# Side-chain swaps in a minibinder for an archaeal HEPN protein

The target is a HEPN domain-containing protein from a Candidatus Woesearchaeota archaeon.

Target sequence: MNEAVNEYLMKAKQEMKRVDHIYWVSLKYTRTVDVIRNAIERMLNVLFFAVDCFLAYAMKQGKIENIPATPIQKAELAKRILSEADKSELADGIDFYLFLRKLLKAPFSREDEYRKTVRMIVDLEGKYVSVDLEELANYYAKVKAFLSAIEDIVKCEEVL

Starting binder: LKGGYTREEMIEVLKAMLKYLARQMGAEDELIAESEPYWLAAFQALDNDDLDEIYDEIDKDIN

Predicted starting complex, target first:
């Protein structure tokens, strides 16, 4: 495995350990919006490094010559490559990454902290999104699946 | 508070119990240290009855 590809994969996996800890330990006993946000921050880091891992792999395969500087540009490039490789589910995972970025930056309020019904209410440009424990579980599953799929691509040396 | 702990003692006990549980689940010390400020903030916002309830939940999951 290329040195850069392996480095980004290990960084993504290290962040995934943090997501696992927050989700299975912290969130269970410390039901606050701060903990929900911390989980999402680490999920974003997983996805950020997974995208870098994928782009480094695509460069090694000769699909691209340059990697753009910004996270948004990186995400858009990764989505294009994934779509062209018929990996539409992974390309949708890029949209989810971009969604989480917007979610974390948007104005929010807190409801039912310290209870199982804790939720973060996010104002996404006038459309309200409720992030409760069930919704966060959906995010966790998507992040885990995306990282696993990227790892499989790079470890199996799949032709893009 | 359970065990005759002061509020401050109970918060330290809860932190120690969560550290133990996290280690059982494979968390490294660095990850645990990153979480401690969030645990502390949450426990400091709870009243004594809620602290006793969290104590019972963690104790149950350890055993």
């Amino acid at each position: 495995m290329n040195e850069a590809v392996n480095e980004y994969l290990m960084k993504a996996k290290q962040e995934m350990k943090r997501v696992d800890h927050i989700y299975w330990v912290s969130l269970k006993y410390t039901r606050t919006v701060d903990v929900i946000r911390n989980a999402i921050e680490r999920m974003l880091n997983v996805l950020f490094f997974a995208v870098d891992c994928f782009l480094a792999y695509a460069m090694k395969q000769g699909k691209i010559e340059n990697i753009p500087a910004t996270p948004i540009q990186k995400a858009e490039l990764a989505k294009r490559i994934l779509s062209e490789a018929d990996k539409s589910e992974l390309a949708d995972g890029i949209d989810f990454y971009l969604f989480l970025r917007k979610l974390l930056k948007a104005p929010f309020s807190r409801e039912d902290e310290y209870r199982k019904t804790v939720r973060m209410i996010v104002d996404l440009e006038g459309k309200y999104v409720s992030v409760d424990l069930e919704e966060l579980a959906n995010y966790y599953a998507k992040v885990k699946a995306f990282l696993s799929a990227i790892e499989d691509i790079v470890k199996c040396e799949e032709v893009l | 508070l359970k065990g005759g702990y002061t509020r401050e003692e109970m918060i330290e006990v809860l932190k120690a119990m969560l550290k133990y549980l996290a280690r059982q689940m494979g968390a490294e010390d660095e990850l645990i240290a990153e979480s401690e400020p969030y645990w502390l903030a949450a426990f400091q916002a709870l009243d004594n009855d809620d602290l006793d309830e969290i104590y019972d939940e963690i104790d149950k999951d350890i055993n």

All structures and binding effects described here are computed predictions, not measurements.

## Lysine in place of Leu31, leucine in place of Tyr38

Problem: How does the starting binder fare with these swaps in its second helix?

Solution: Computed binding drops sharply, and the starting design stays. Leu31 originally rests against target Lys17, Arg18 and His21, and Tyr38 against target Asp34, Val35 and Asn38. The variant has no reliable placement. Lysine may be repelled by its basic neighbors, but either swap could be responsible.

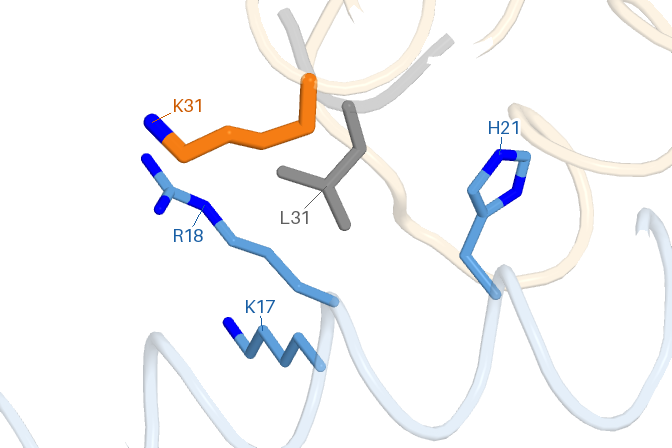
Lysine in place of Leu31 near target Lys17, Arg18 and His21, with the old side chain gray, the new one orange and target residues blue. Here and below, any dashes link polar atoms that lie close in one sampled model; the text goes by what most predictions agree on, which may be fewer bonds.

## Asparagine in place of Ile54

Problem: What does this swap do to the binder's third helix?

Solution: It is predicted to be very harmful and is dropped. Ile54 only grazes target Tyr29, yet the variant finds no dependable docking position. So light a contact hardly explains this; isoleucine may instead support the binder's own fold.

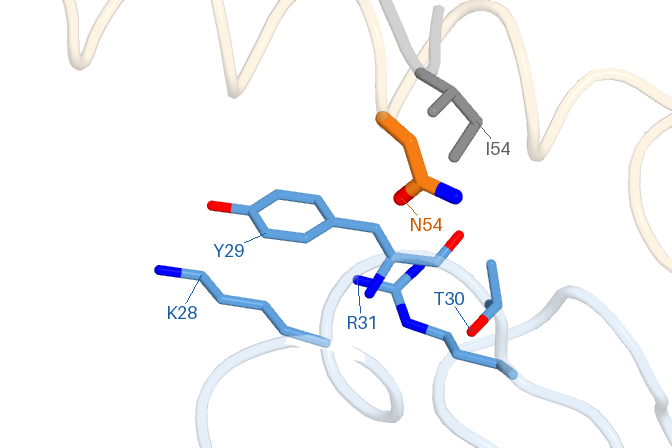
Asparagine in place of Ile54, overlaid on the earlier design's pose beside target Lys28, Tyr29, Thr30 and Arg31.

## Phenylalanine in place of Leu31, glutamine in place of Ser35

Problem: How do these larger second-helix side chains fare?

Solution: The modelled interaction gets stronger, making this the running best. Phe31 keeps target Arg18 and His21 and trades Lys17 for Ile22. Ser35 hydrogen-bonds to target His21, whereas the longer Gln35 reaches target Ser26 and Asn38. Binder Glu28 also takes over from Glu30 and Glu34 in pairing with target Arg18. Either swap could supply the gain.

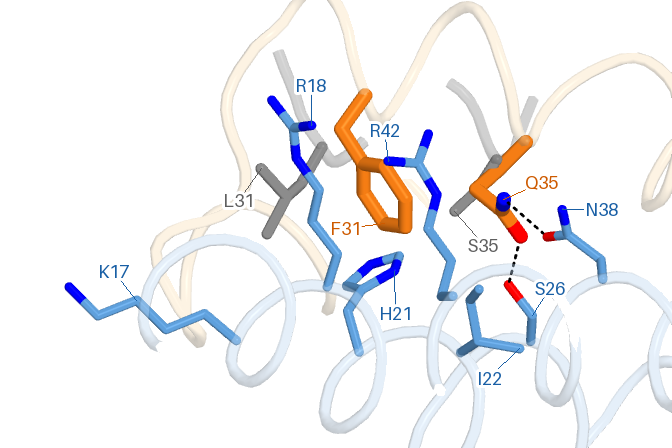
Phenylalanine in place of Leu31 and glutamine in place of Ser35, near target Arg18, His21, Ile22, Ser26 and Asn38.

## Aspartate in place of Glu28

Problem: What comes of shortening this acid in the binder's first connecting loop?

Solution: Computed binding goes up, and the swap is kept. Both acids form a salt bridge with target Arg18, but now binder Glu30 joins in, and binder Met25 gains a backbone hydrogen bond to target His21. The shorter side chain may let the loop settle more snugly.

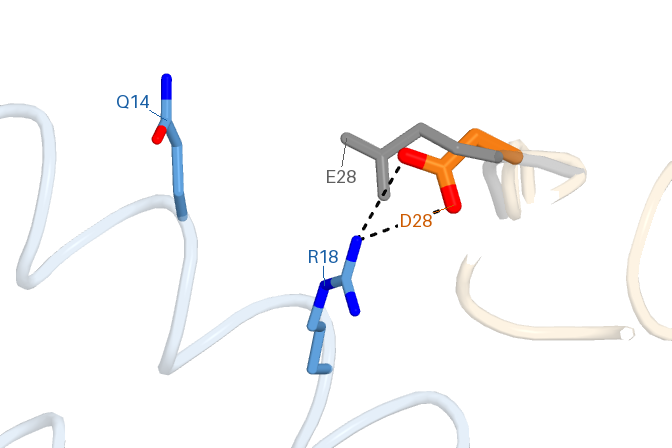
Aspartate in place of Glu28, near target Gln14 and Arg18.

## Arginine in place of Glu34, threonine in place of Ile54

Problem: How does the running best respond to these swaps in its second and third helices?

Solution: The variant underperforms in silico and is set aside. Glu34 pairs with target Arg18 and Arg42, while Arg34 puts positive charge beside Arg42, probably causing repulsion. Thr54 still brushes target Tyr29, but a polar residue here may add to the cost.

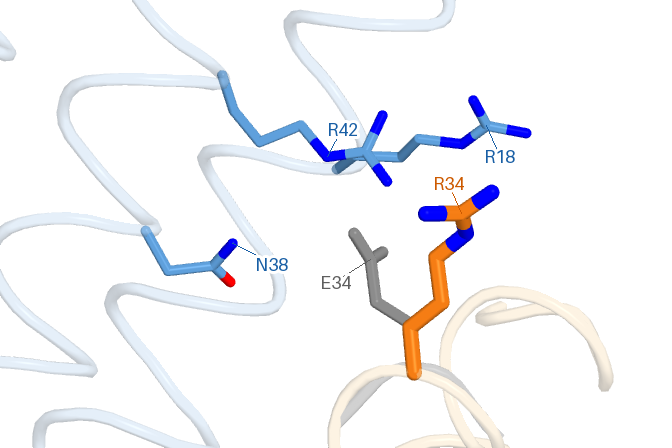
Arginine in place of Glu34, near target Arg18, Asn38 and Arg42.

## Leucine in place of Gln35, glutamine in place of Glu57

Problem: What follows from these swaps in the binder's second and third helices?

Solution: The calculation strongly disfavors them, so neither is kept. Leu35 touches target Ile22 but cannot make glutamine's hydrogen bonds to target Ser26 and Asn38. Neutral Gln57 stays against target Tyr29 but gives up the salt bridge to target Arg31. Both polar losses plausibly matter.

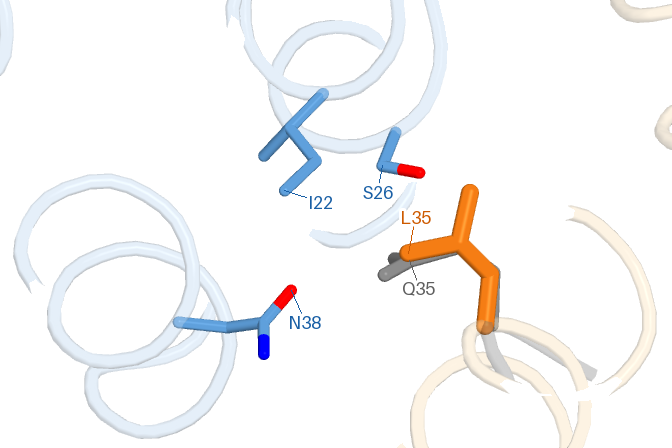
Leucine in place of Gln35, near target Ile22, Ser26 and Asn38.

## Leucine in place of Ala22, serine in place of Gln35

Problem: How does a larger first-helix residue fare alongside the binder's original serine?

Solution: The modelled interaction gets weaker, and the running best stands. Leu22 adds target His21 to alanine's contact with Val25, but binder Met25 loses its hold on target His21 and Trp24, perhaps through crowding. Ser35 makes no lasting contact and seems too short to do glutamine's job.

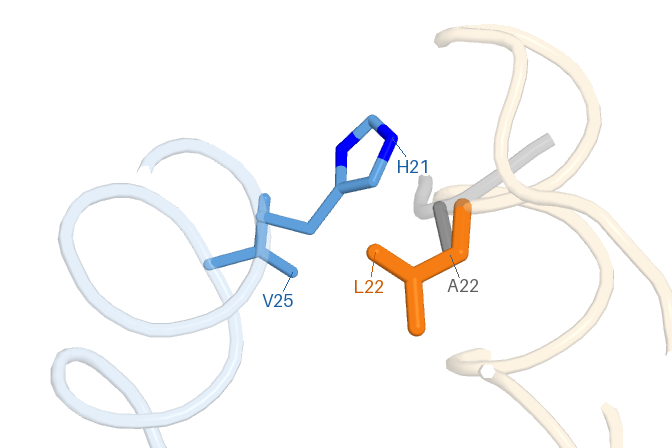
Leucine in place of Ala22, near target His21 and Val25.

## Asparagine in place of Gln35, tyrosine in place of Glu57

Problem: What happens with a shorter amide in the binder's second helix and a ring in its third?

Solution: Computed binding falls steeply, and both swaps are discarded. Asn35 still bonds to target Ser26 but misses Asn38, suggesting that reach matters. Tyr57 lies against target Lys28 and Tyr29, without glutamate's charge to pair with target Arg31.

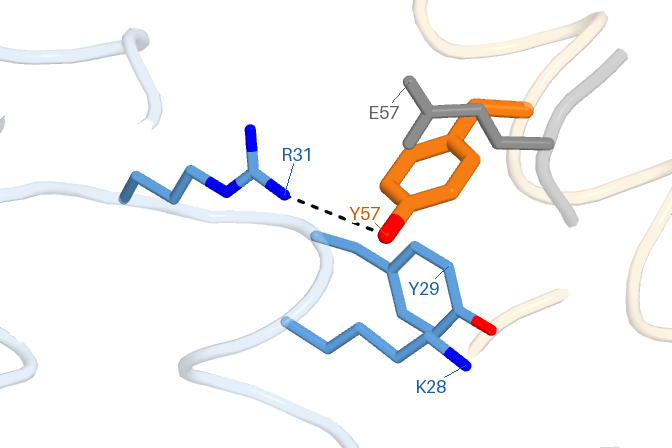
Tyrosine in place of Glu57, near target Lys28, Tyr29 and Arg31.

## Asparagine in place of Ala27, phenylalanine in place of Tyr38

Problem: How do these swaps in the binder's loop and second helix fare?

Solution: Together they are predicted to be very harmful and are left behind. Ala27 rests on target His21, whereas Asn27 bonds to the backbone of target Lys17 and Arg18. Phe38 loses target Val35. Binder Leu21 also leaves target Tyr29, and Gln35 releases target Ser26, suggesting a shift that costs more than the new bonds repay.

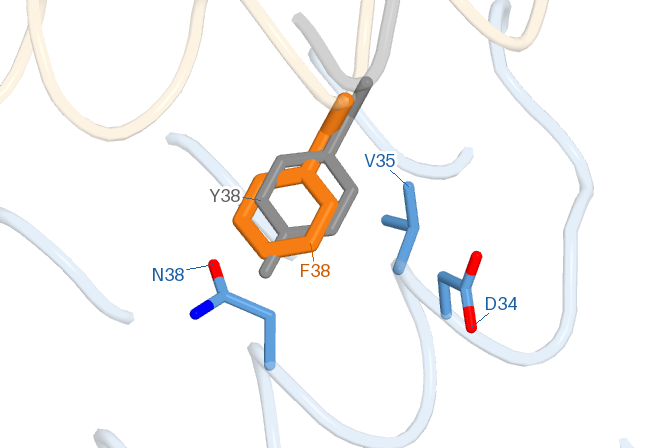
Phenylalanine in place of Tyr38, near target Asp34, Val35 and Asn38.

## Histidine in place of Phe31, arginine in place of Phe43

Problem: What results from making these second-helix positions polar?

Solution: The calculation disfavors the variant, and both phenylalanines stay. His31 keeps phenylalanine's neighbors and hydrogen-bonds to target His21. Arg43 replaces packing on target Thr30 with hydrogen bonds to it and to the target's Tyr29 backbone. Binder Trp39 and Ala42 lose contacts, however, and the new bonds may not offset stripping water from polar groups.

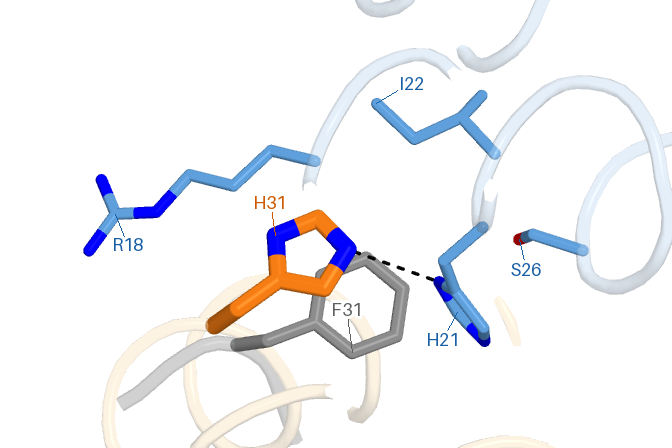
Histidine in place of Phe31, near target Arg18, His21, Ile22 and Ser26.

## Leucine in place of Met25, serine in place of Ile58

Problem: How do these swaps in the binder's first and third helices fare?

Solution: Computed binding goes down, so the running best is unchanged. Met25 lies against target His21 and Trp24, with a backbone hydrogen bond to His21; Leu25 only skims them. Small, polar Ser58 largely gives up isoleucine's packing on target Tyr29, and binder Glu57 loses target Arg31. The blame cannot be divided here.

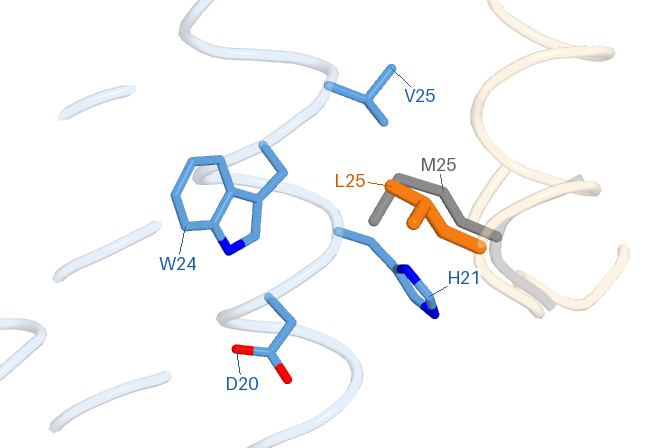
Leucine in place of Met25, near target Asp20, His21, Trp24 and Val25.

## Proline in place of Leu21, tyrosine in place of Glu57

Problem: What does a first-helix proline do together with a third-helix tyrosine?

Solution: The pair underperforms in silico and is not kept. Pro21 touches target Val25 instead of Tyr29 and may strain its helix. Tyr57 hydrogen-bonds to target Arg31, probably a poor substitute for glutamate's salt bridge. Binder Asp28 also parts from target Arg18.

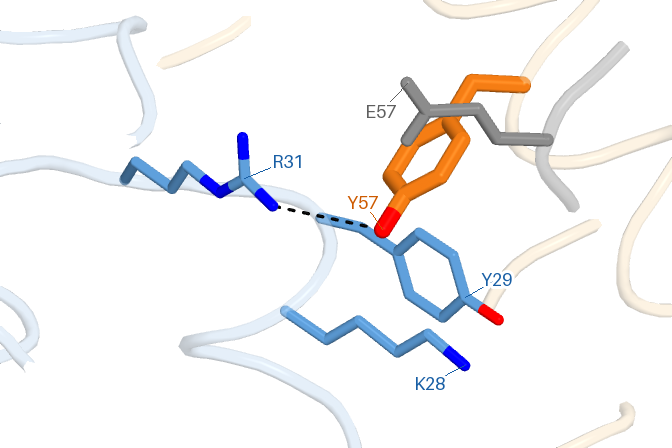
Tyrosine in place of Glu57, near target Lys28, Tyr29 and Arg31.

## Alanine in place of Val13, valine in place of Ile32

Problem: What comes of trimming these side chains in the binder's first and second helices?

Solution: The swaps are predicted to be helpful, and both enter the running best. Neither position steadily touches the target, before or after. Binder Phe31 gains target Val25 while Glu30 loses target Arg18, but these contacts do not explain the gain.

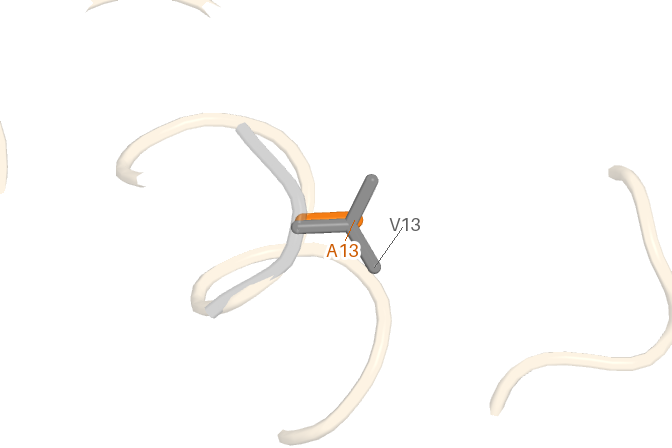
Alanine in place of Val13, with no target residue close enough to draw.

## Leucine in place of Met25, tyrosine in place of Ala42

Problem: How does this first-helix leucine fare alongside a second-helix tyrosine?

Solution: The variant outperforms the running best in silico and replaces it. Ala42 touches only target Thr30 and Tyr114. Tyr42 spreads across target Tyr29, Thr30, Arg31, Thr32 and Tyr114, hydrogen-bonding to the backbone of both tyrosines. Leu25 keeps the backbone bond to target His21 but loses methionine's packing. Tyrosine is the likelier source of the gain, though it is never tested alone.

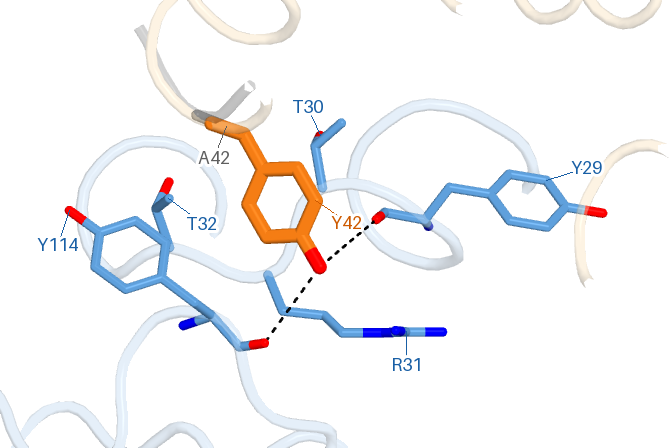
Tyrosine in place of Ala42, near target Tyr29, Thr30, Arg31, Thr32 and Tyr114.

## Glutamine in place of Tyr42, methionine in place of Ile58

Problem: What do these flexible side chains do in the binder's second and third helices?

Solution: The modelled interaction gets much weaker, and neither swap is kept. Gln42 bonds to the backbone of target Tyr29 and Arg31 but covers less surface than the ring, while binder Trp39 and Phe43 lose packing. Met58 still meets target Tyr29, making position 42 the likelier cause.

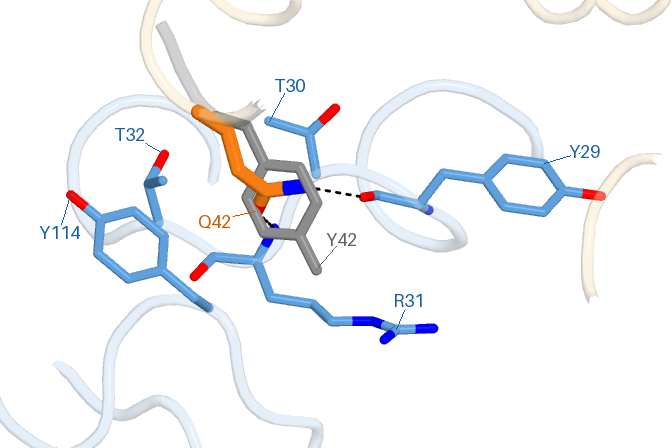
Glutamine in place of Tyr42, near target Tyr29, Thr30, Arg31, Thr32 and Tyr114.

## Tryptophan in place of Tyr42, alanine in place of Leu46

Problem: How does a bigger second-helix ring fare with a smaller residue in the following loop?

Solution: The calculation strongly disfavors this variant, and the running best stays. Trp42 covers much of tyrosine's patch but loses target Tyr29 and the backbone hydrogen bonds. Ala46 gives up leucine's contact with target Tyr114. Either loss could matter.

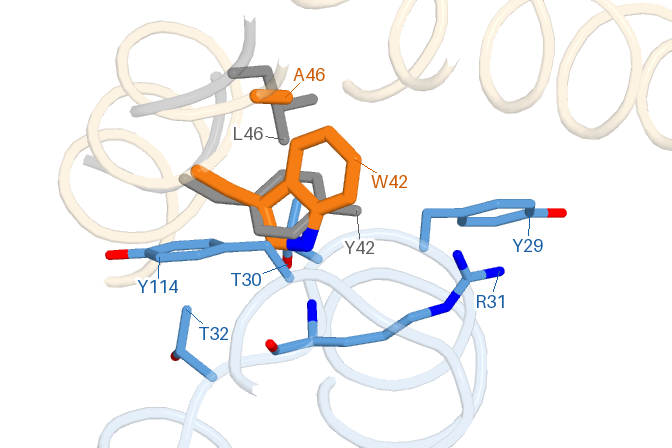
Tryptophan in place of Tyr42 and alanine in place of Leu46, near target Tyr29, Thr30, Arg31, Thr32 and Tyr114.

## What this target wants from a binder

The best design carries Ala13, Leu25, Asp28, Phe31, Val32, Gln35 and Tyr42. It far outperforms the start in silico, with a confidently predicted interface.

Final binder: LKGGYTREEMIEALKAMLKYLARQLGADDEFVAEQEPYWLAYFQALDNDDLDEIYDEIDKDIN

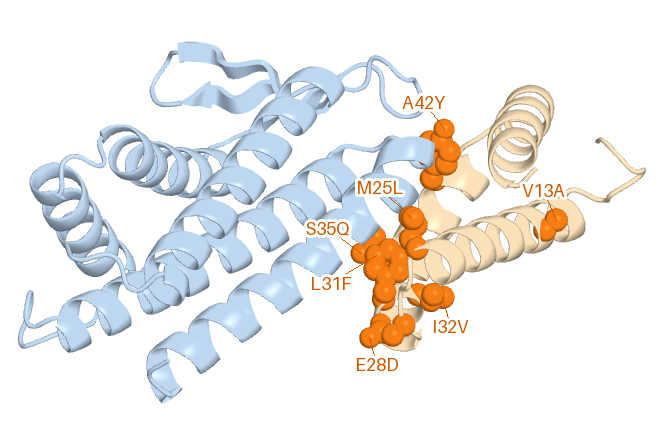
The final complex, with the target pale blue, the binder pale orange and side chains that differ from the start as orange spheres.

The predictions favor acids facing the target's basic residues: binder Asp28 at Arg18, Glu34 at Arg18 and Arg42, Glu57 at Arg31 and Asp61 at Lys28. They also favor nonpolar cover for target Tyr29, supplied by binder Leu18, Leu21, Ile54 and Ile58.

Along the binder's second helix, the favored pattern is Phe31 against target His21 and Ile22, a long amide at 35 reaching target Ser26 and Asn38, and aromatic Tyr38, Trp39 and Phe43. Binder position 42 appears to suit tyrosine, which both packs and hydrogen-bonds between the target's loops, with binder Leu46 nearby on target Tyr114.

The calculations argue against positive charge at binder 31 or 34, polar residues at 54 or 58, removing the acid at 57, and replacing Gln35, Tyr38 or Tyr42. Most of these warnings rest on paired swaps, so the cost of each alone remains uncertain.